Researcher: The target is a DUF2653 family protein from Aneurinibacillus.

Target sequence: MKLYFSEQDIIDSCCVFAARQHGCHPEDMEVDLQFHPDQGVHANVRSRLEHAWFHEQDLVDSIAFYLVEYHCFISEHLKVDLTFSEPNGIGAEIIVA

Starting binder sequence: RRLRLRLQIARDMKQFAEEQRGRRFETEEDFRAAFERYIRRTNPGGLSEEQRALYPRYFSWLWEARLN

The predicted pose of the binder on its target:
Amino acid sequence: MKLYFSEQDIIDSCCVFAARQHGCHPEDMEVDLQFHPDQGVHANVRSRLEHAWFHEQDLVDSIAFYLVEYHCFISEHLKVDLTFSEPNGIGAEIIVA
Amino acid sequence: RRLRLRLQIARDMKQFAEEQRGRRFETEEDFRAAFERYIRRTNPGGLSEEQRALYPRYFSWLWEARLN
Repeated sequence: MKLYFSEQDIIDSCCVFAARQHGCHPEDMEVDLQFHPDQGVHANVRSRLEHAWFHEQDLVDSIAFYLVEYHCFISEHLKVDLTFSEPNGIGAEIIVA
Repeated sequence: RRLRLRLQIARDMKQFAEEQRGRRFETEEDFRAAFERYIRRTNPGGLSEEQRALYPRYFSWLWEARLN
């Protein structure tokens, strides 16, 4: 079974995951997703005092964390693949086994 | 800032799932019927535009998660 994440879903996931790591609120985070043909999908993640780059594994971890914490999934059953297409931009496919 | 609203909607769905703990649903239709009863009880005045947009999607995810 597959789920599909939009860019906004990925941004929300990053906000939630980063906020958990820093002990702040998800709404305090700003996230900008970027796609680079040679490097894949990255995210610039910022708050008032913190700044970090999320690489592919960080994004995968963010999506899994969000699905486990807010949507009742089990992390061991999730396989997350980041995607990029010209019409849809940055997204993700999640296989649930 | 709609993130807070989206997370609250997800949390409400999770609350629904917790109320169903111990119940078995053989079909998605039975699970949806239970969800619709929950929605009518918790939203007697109707759903907001954001709830109408998100509940169907989050419901389908919740159904998939319960199969695990």

Modeller: The structures here are computed, and every effect on binding is a prediction drawn from them, not a measurement.

Researcher: What does L3H do in the binder's first helix?

Modeller: Predicted affinity is about the same, so the starting design remains the running best. Leucine rests against target D12, C15 and P26. Histidine keeps C15, reaches E27 and hydrogen-bonds to the P26 backbone. Binder R6 gains a salt bridge to target D9, but binder L7 and A10 lose touch with target Y70. The gains and losses may simply cancel.

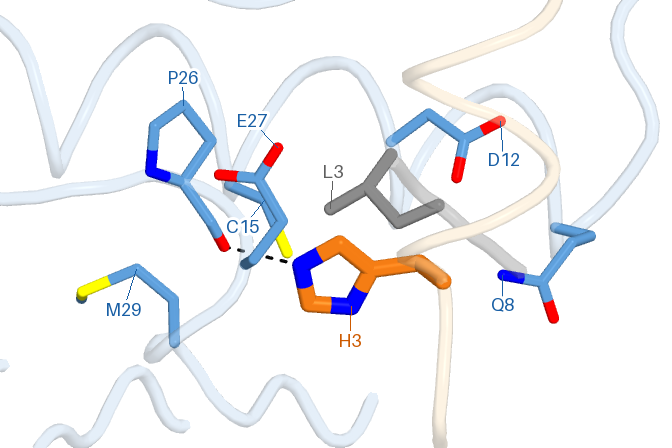
L3H near target D12, C15, P26 and E27, with the old side chain gray, the new one orange and target residues blue. In every panel, a dashed line is a polar contact in that particular model; the discussion ignores those that don't recur across predictions.

Researcher: How about S48T/N68Q, both in binder loops?

Modeller: Predicted affinity increases, and this becomes the running best. Position 48 has no lasting target contact with either residue. At the binder's tip, N68 only grazes the target, whereas glutamine, one carbon longer, hydrogen-bonds to the backbone of target C72 and I74 and lies against F73, I74 and H77. That reach is the likelier explanation, though the two changes are not tested separately.

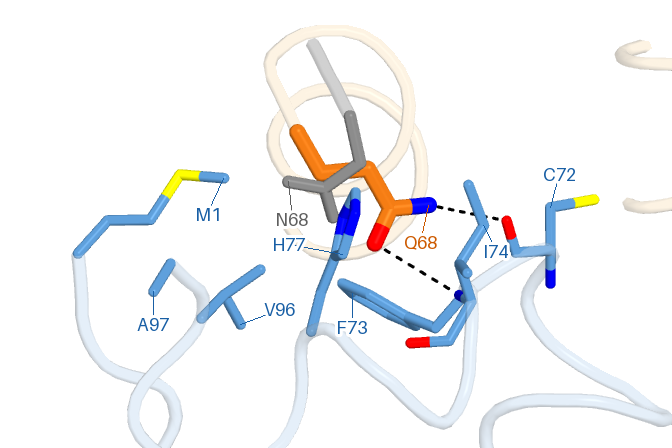
N68Q beside target C72, F73, I74 and H77.

Researcher: What happens with Y58S in the binder's third helix?

Modeller: It ranks far worse, so tyrosine stays. Y58 hydrogen-bonds to target Y66 and leans on H71, while the short serine makes no steady contact. Nearby, binder R57 loses its bond to the target Y4 backbone, and binder W61 parts from target L3. The ring may both fill space and help position its neighbours.

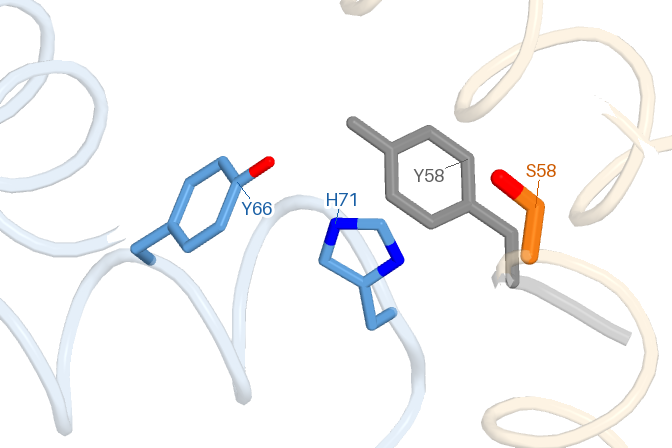
Y58S with target Y66 and H71.

Researcher: And L7D/R11Y/R57Y, across the first and third helices?

Modeller: Predicted affinity falls sharply, and the set is dropped. In the running best, binder L7 sits against target V16, P26 and Y70, binder R11 also meets Y70, and binder R57 engages target Y4 and D9. The variant cannot be placed reliably, so its contacts are unknown. Putting aspartate on a nonpolar patch is plausibly costly, but any of the changes could contribute.

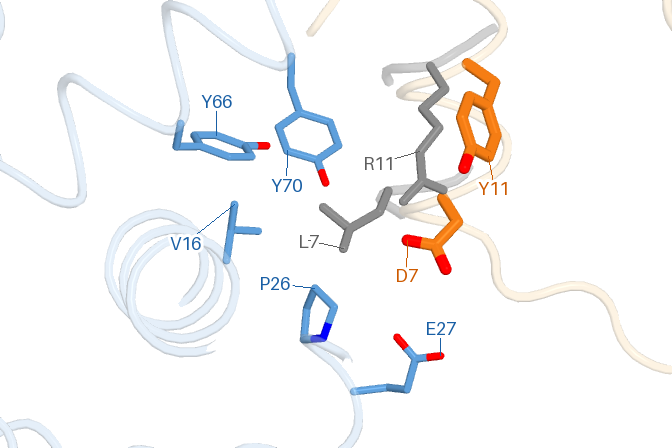
L7D and R11Y laid onto the earlier design's pose, near target V16, P26 and Y70.

Researcher: What does E64I do, toward the end of the third helix?

Modeller: The predicted effect is positive, and I64 joins the running best. Glutamate lies against target M1, L3 and F73, a greasy setting for a charged group. Isoleucine keeps those partners and adds target V96, while binder W61 picks up contact with target D9. A branched hydrocarbon probably suits this patch because it can be buried without stripping water from a charge.

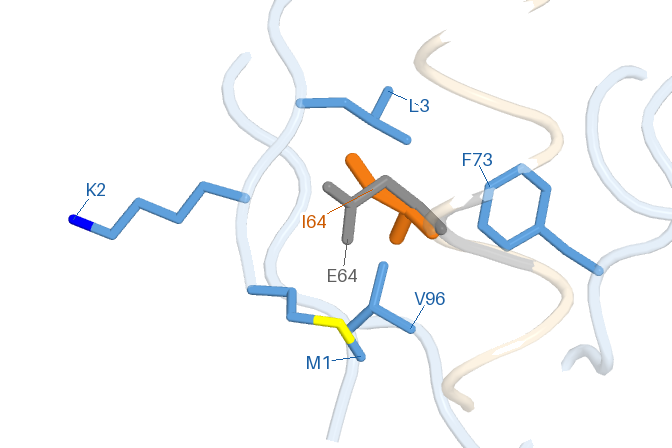
E64I among target M1, L3, F73 and V96.

Researcher: How does A10Q fare in the first helix?

Modeller: Predicted affinity decreases steeply, so alanine is kept. Its methyl group sits against target Y70. Glutamine instead meets target Y66 and H71 and hydrogen-bonds to Y66, while binder Y58 loses its own bond to Y66 and binder R11 leaves target Y70. The longer side chain seems to crowd this aromatic cluster, at a cost the new hydrogen bond cannot repay.

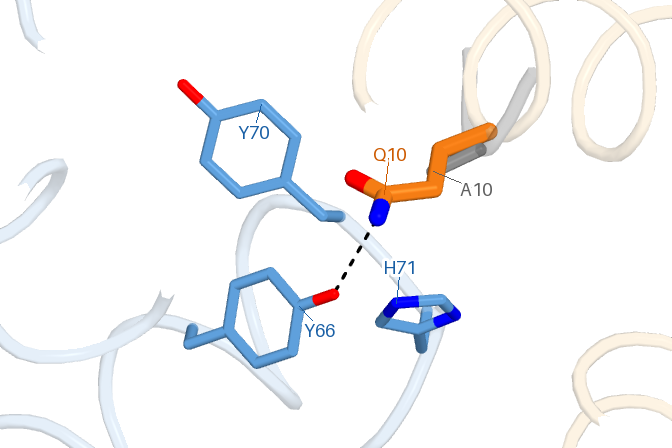
A10Q with target Y66, Y70 and H71.

Researcher: What about the charge reversal R57E?

Modeller: The ranking is about level, and the running best keeps R57. Arginine forms a salt bridge with target D9 and a hydrogen bond to the Y4 backbone. Glutamate gives up both and puts a negative charge near D9. The contacts do not explain why this is tolerated, but they show that a modelled salt bridge can be dispensable.

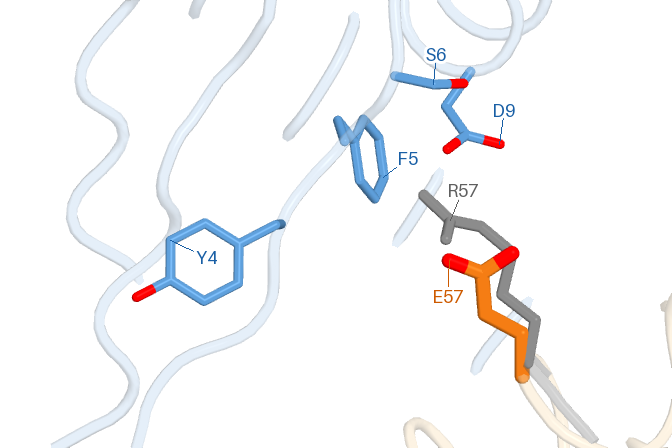
R57E near target Y4 and D9.

Researcher: What comes of A10R/W61Y?

Modeller: The pair ranks far worse and is discarded. Binder W61 normally spreads across target L3, F5, D9, H71 and F73, and binder A10 tucks against target Y70. No dependable pose emerges for the variant. Arginine may crowd position 10, as glutamine appears to, and tyrosine offers less surface than tryptophan, but this round cannot separate those effects.

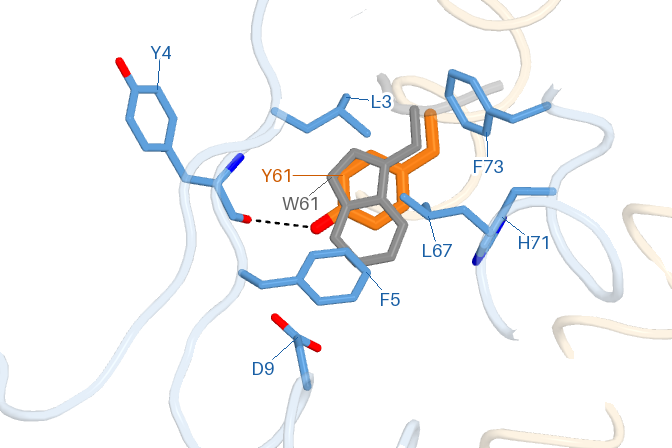
W61Y with target L3, F5, H71 and F73.

Researcher: And L67M, near the binder's C terminus?

Modeller: Predicted affinity holds steady, so the running best retains leucine. Both side chains touch only target M1, and nothing shifts elsewhere. They are nonpolar and similar in size, which probably makes them interchangeable for this modest contact.

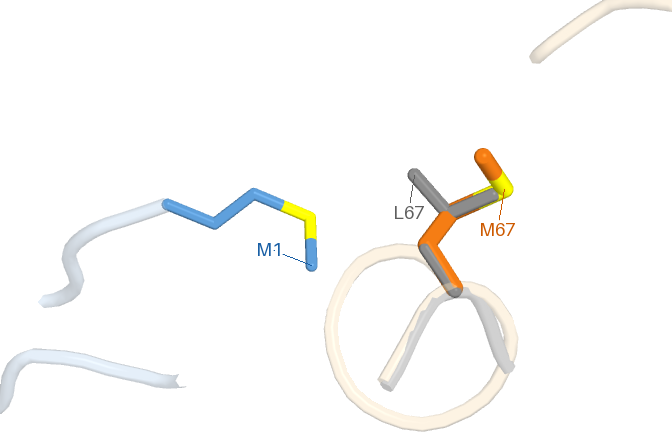
Binder L67M next to target M1.

Researcher: What is the effect of L3M/W61N/Q68E?

Modeller: The predicted effect is strongly negative, and none is carried forward. Binder M3 keeps the leucine's partners and adds target E27. N61 retains only target H71, giving up L3, F5, D9 and F73. E68 hydrogen-bonds to target H77 but loses the backbone bonds to C72 and I74; unlike glutamine, its charged side chain cannot donate a hydrogen bond. Losing the broad tryptophan ring and that amide could both matter, though neither is isolated.

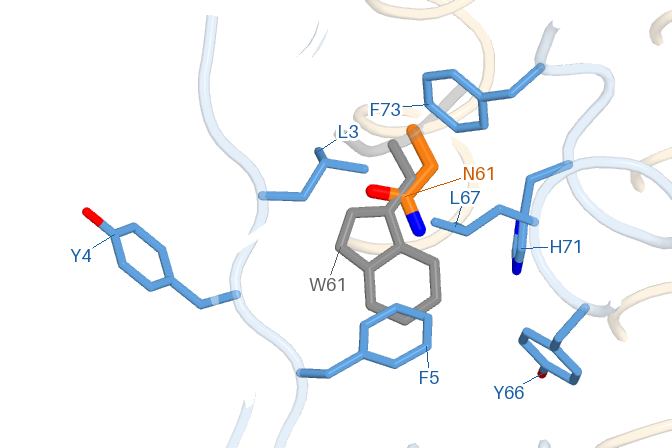
W61N facing target L3, F5, H71 and F73.

Researcher: How does the first-helix swap L7R/R11L do?

Modeller: It ranks about the same, leaving the running best as it is. Binder R7 keeps leucine's contacts with target V16, P26 and Y70, adding a salt bridge to E27 and a hydrogen bond to Y70. Binder L11 still meets target Y70. Arginine's carbon stem can apparently stand in for leucine, and its salt bridge may merely replace the one binder R4 loses to E27.

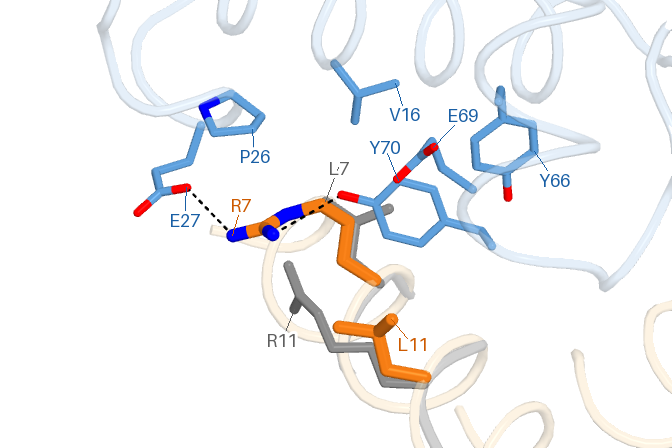
L7R and R11L near target V16, P26, E27 and Y70.

Researcher: What about R57W/A65F in the third helix?

Modeller: Predicted affinity falls a long way, and both are rejected. W57 only brushes target D9, without arginine's polar bonds. Binder A65 fits against target C72 and F73, while phenylalanine keeps only F73. The binder shifts on the target, and its Y58 loses the bond to target Y66. Since R57E sheds the same arginine bonds with little effect, added bulk at one or both sites is the likelier problem.

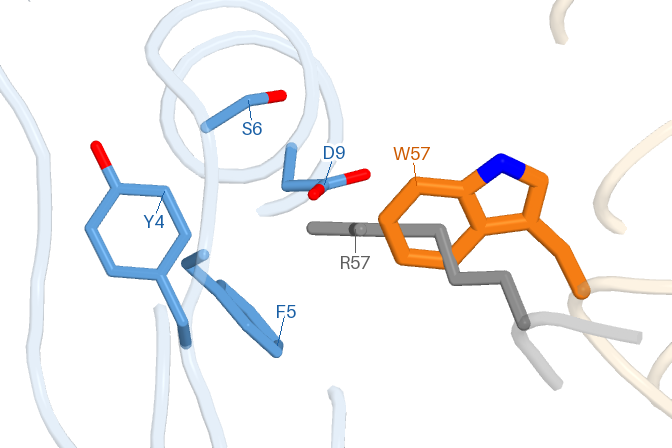
R57W beside target Y4 and D9.

Researcher: And L7I/A10L/A65P?

Modeller: That ranks far worse, so the running best stands. Binder I7 keeps target P26 and gains E27 but loses V16 and Y70. L10 extends to target Y66 as well as Y70, and binder L3 slips off target D12 and P26. P65 keeps alanine's partners, although proline lacks the backbone NH that a helix uses for hydrogen bonding. Disturbed packing along the first helix and strain in the third are both plausible.

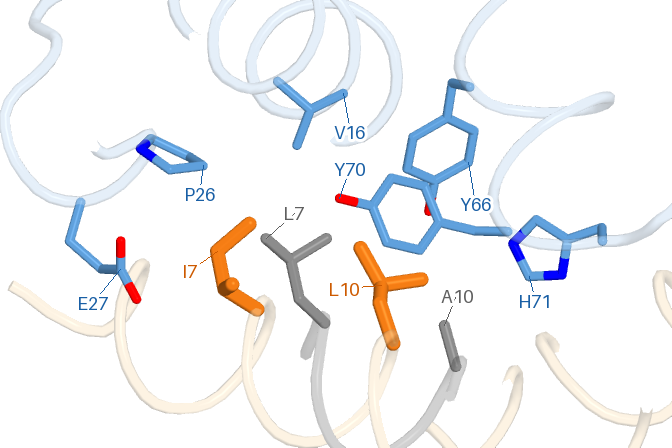
L7I and A10L with target V16, P26, E27, Y66 and Y70.

Researcher: What does G22R do in a binder loop?

Modeller: The predicted effect is neutral, and glycine stays. Neither residue makes a lasting contact with the target, so the added charge presumably has no partner to act on.

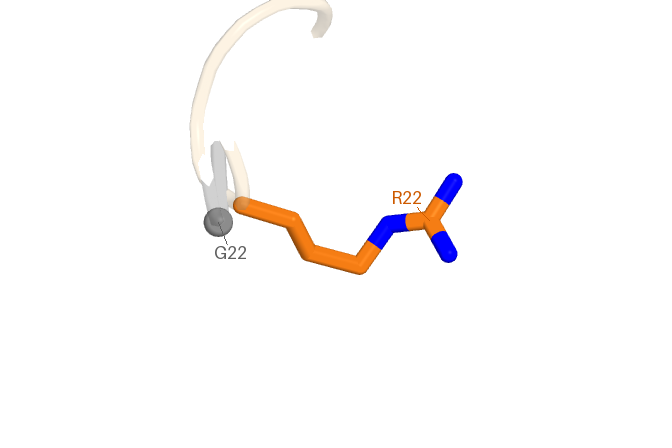
G22R, with no target residue close enough to be drawn.

Researcher: How does R6D turn out in the first helix?

Modeller: Predicted affinity decreases, and the change is not kept. Arginine lies along target Q8 and forms a salt bridge with D12, whereas aspartate brings a like charge close to D12. Binder R11, R57 and Y58 also lose their links to target Y70, Y4 and Y66, respectively. Repulsion may unsettle the wider interface, so this does not establish that arginine itself is needed.

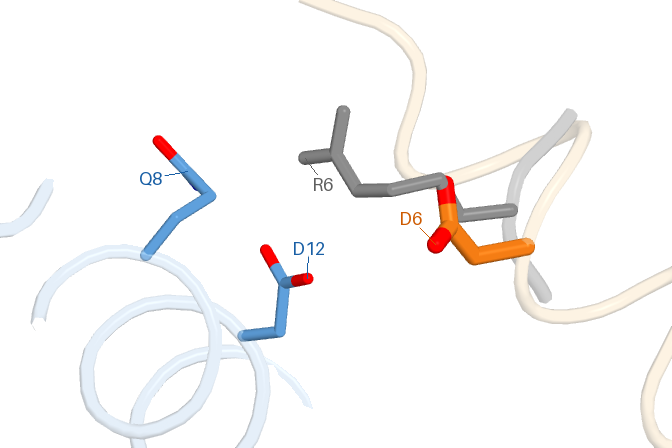
R6D near target Q8 and D12.

Researcher: And R4Q, in the same helix?

Modeller: Predicted affinity is essentially unchanged, so R4 remains. Its salt bridge to target E27 gives way to a simple contact between glutamine and E27. The charge pair seems to add little, perhaps because water competes well for both partners.

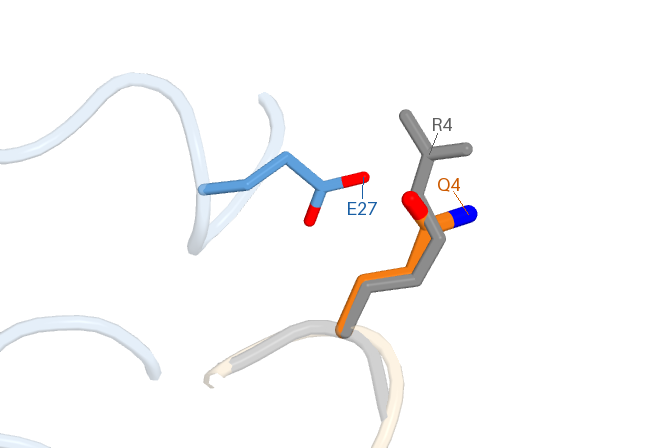
R4Q beside target E27.

Researcher: What happens with R1N/L5M/R6Y, at the binder's N-terminal end?

Modeller: Predicted affinity rises, making this the running best. Binder N1 touches target E27, where R1 has no stable contact, and position 5 stays free of the target. Y6 gives up arginine's contacts with target Q8 and D12, but binder R2 takes over both, salt bridge included. Some other contacts lapse, among them the bond from binder Y58 to target Y66. The handover may cushion the loss of R6, but the contacts do not clearly explain the gain, and no single change can be credited.

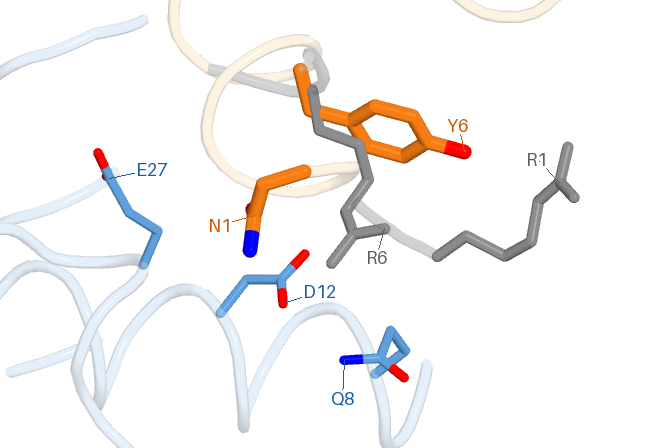
R6Y and R1N with target Q8, D12 and E27.

Researcher: What does A10L do by itself?

Modeller: It ranks far worse, and alanine stays. Leucine keeps target Y70 and adds Y66 and H71, while binder R57 loses its bond to the target Y4 backbone. Polar glutamine and nonpolar leucine each fare badly here alone, which points to size as the problem. The extra contacts probably reflect crowding.

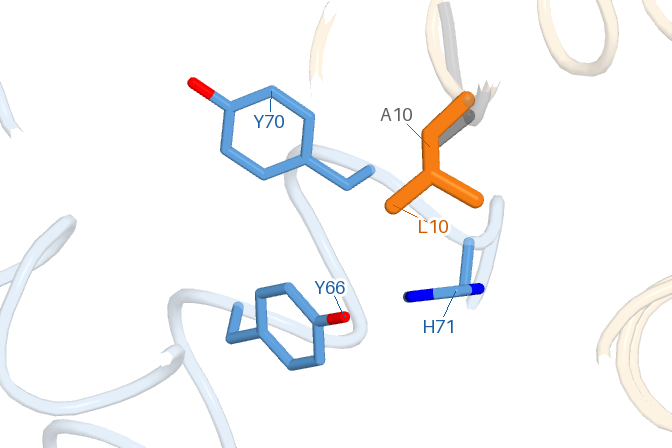
A10L against target Y66, Y70 and H71.

Researcher: Which design is best overall?

Modeller: The one carrying R1N/L5M/R6Y/S48T/E64I/N68Q. It ranks far better than the start, and its interface is predicted with confidence.

Final binder sequence: NRLRMYLQIARDMKQFAEEQRGRRFETEEDFRAAFERYIRRTNPGGLTEEQRALYPRYFSWLWIARLQ

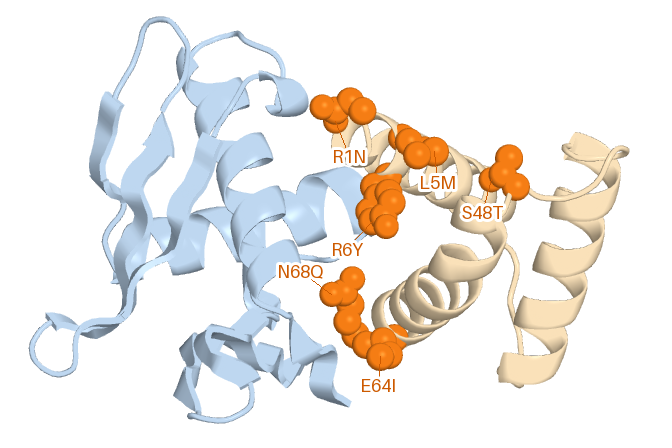
The whole final complex, with the target pale blue, the binder pale orange and side chains that differ from the start as orange spheres.

Researcher: So what does this target want from a binder?

Modeller: The predictions favor close nonpolar packing from two helices. In the binder's third helix, that means a broad aromatic at W61 over target L3, F5, H71 and F73, and a hydrophobic residue at I64 against target M1, L3, F73 and V96. Binder Y58 appears to matter more for its ring against target H71 than for its hydrogen bond, which the best design lacks. At the tip, Q68 offers an amide that reaches the target backbone. The evidence for W61 and Q68 comes only from combined changes.

In the first helix, the predictions favor a small alanine at position 10 against target Y70, and enough hydrocarbon at position 7 to cover target V16, P26 and Y70. The salt bridges from binder R4 and R57 can each be lost at little predicted cost.

They disfavor larger residues at binder position 10, serine at 58, and a negative charge at 6 beside target D12. Less certainly, since other changes accompany them, they also argue against aspartate at 7, a smaller residue at 61, and bulk or proline at 65.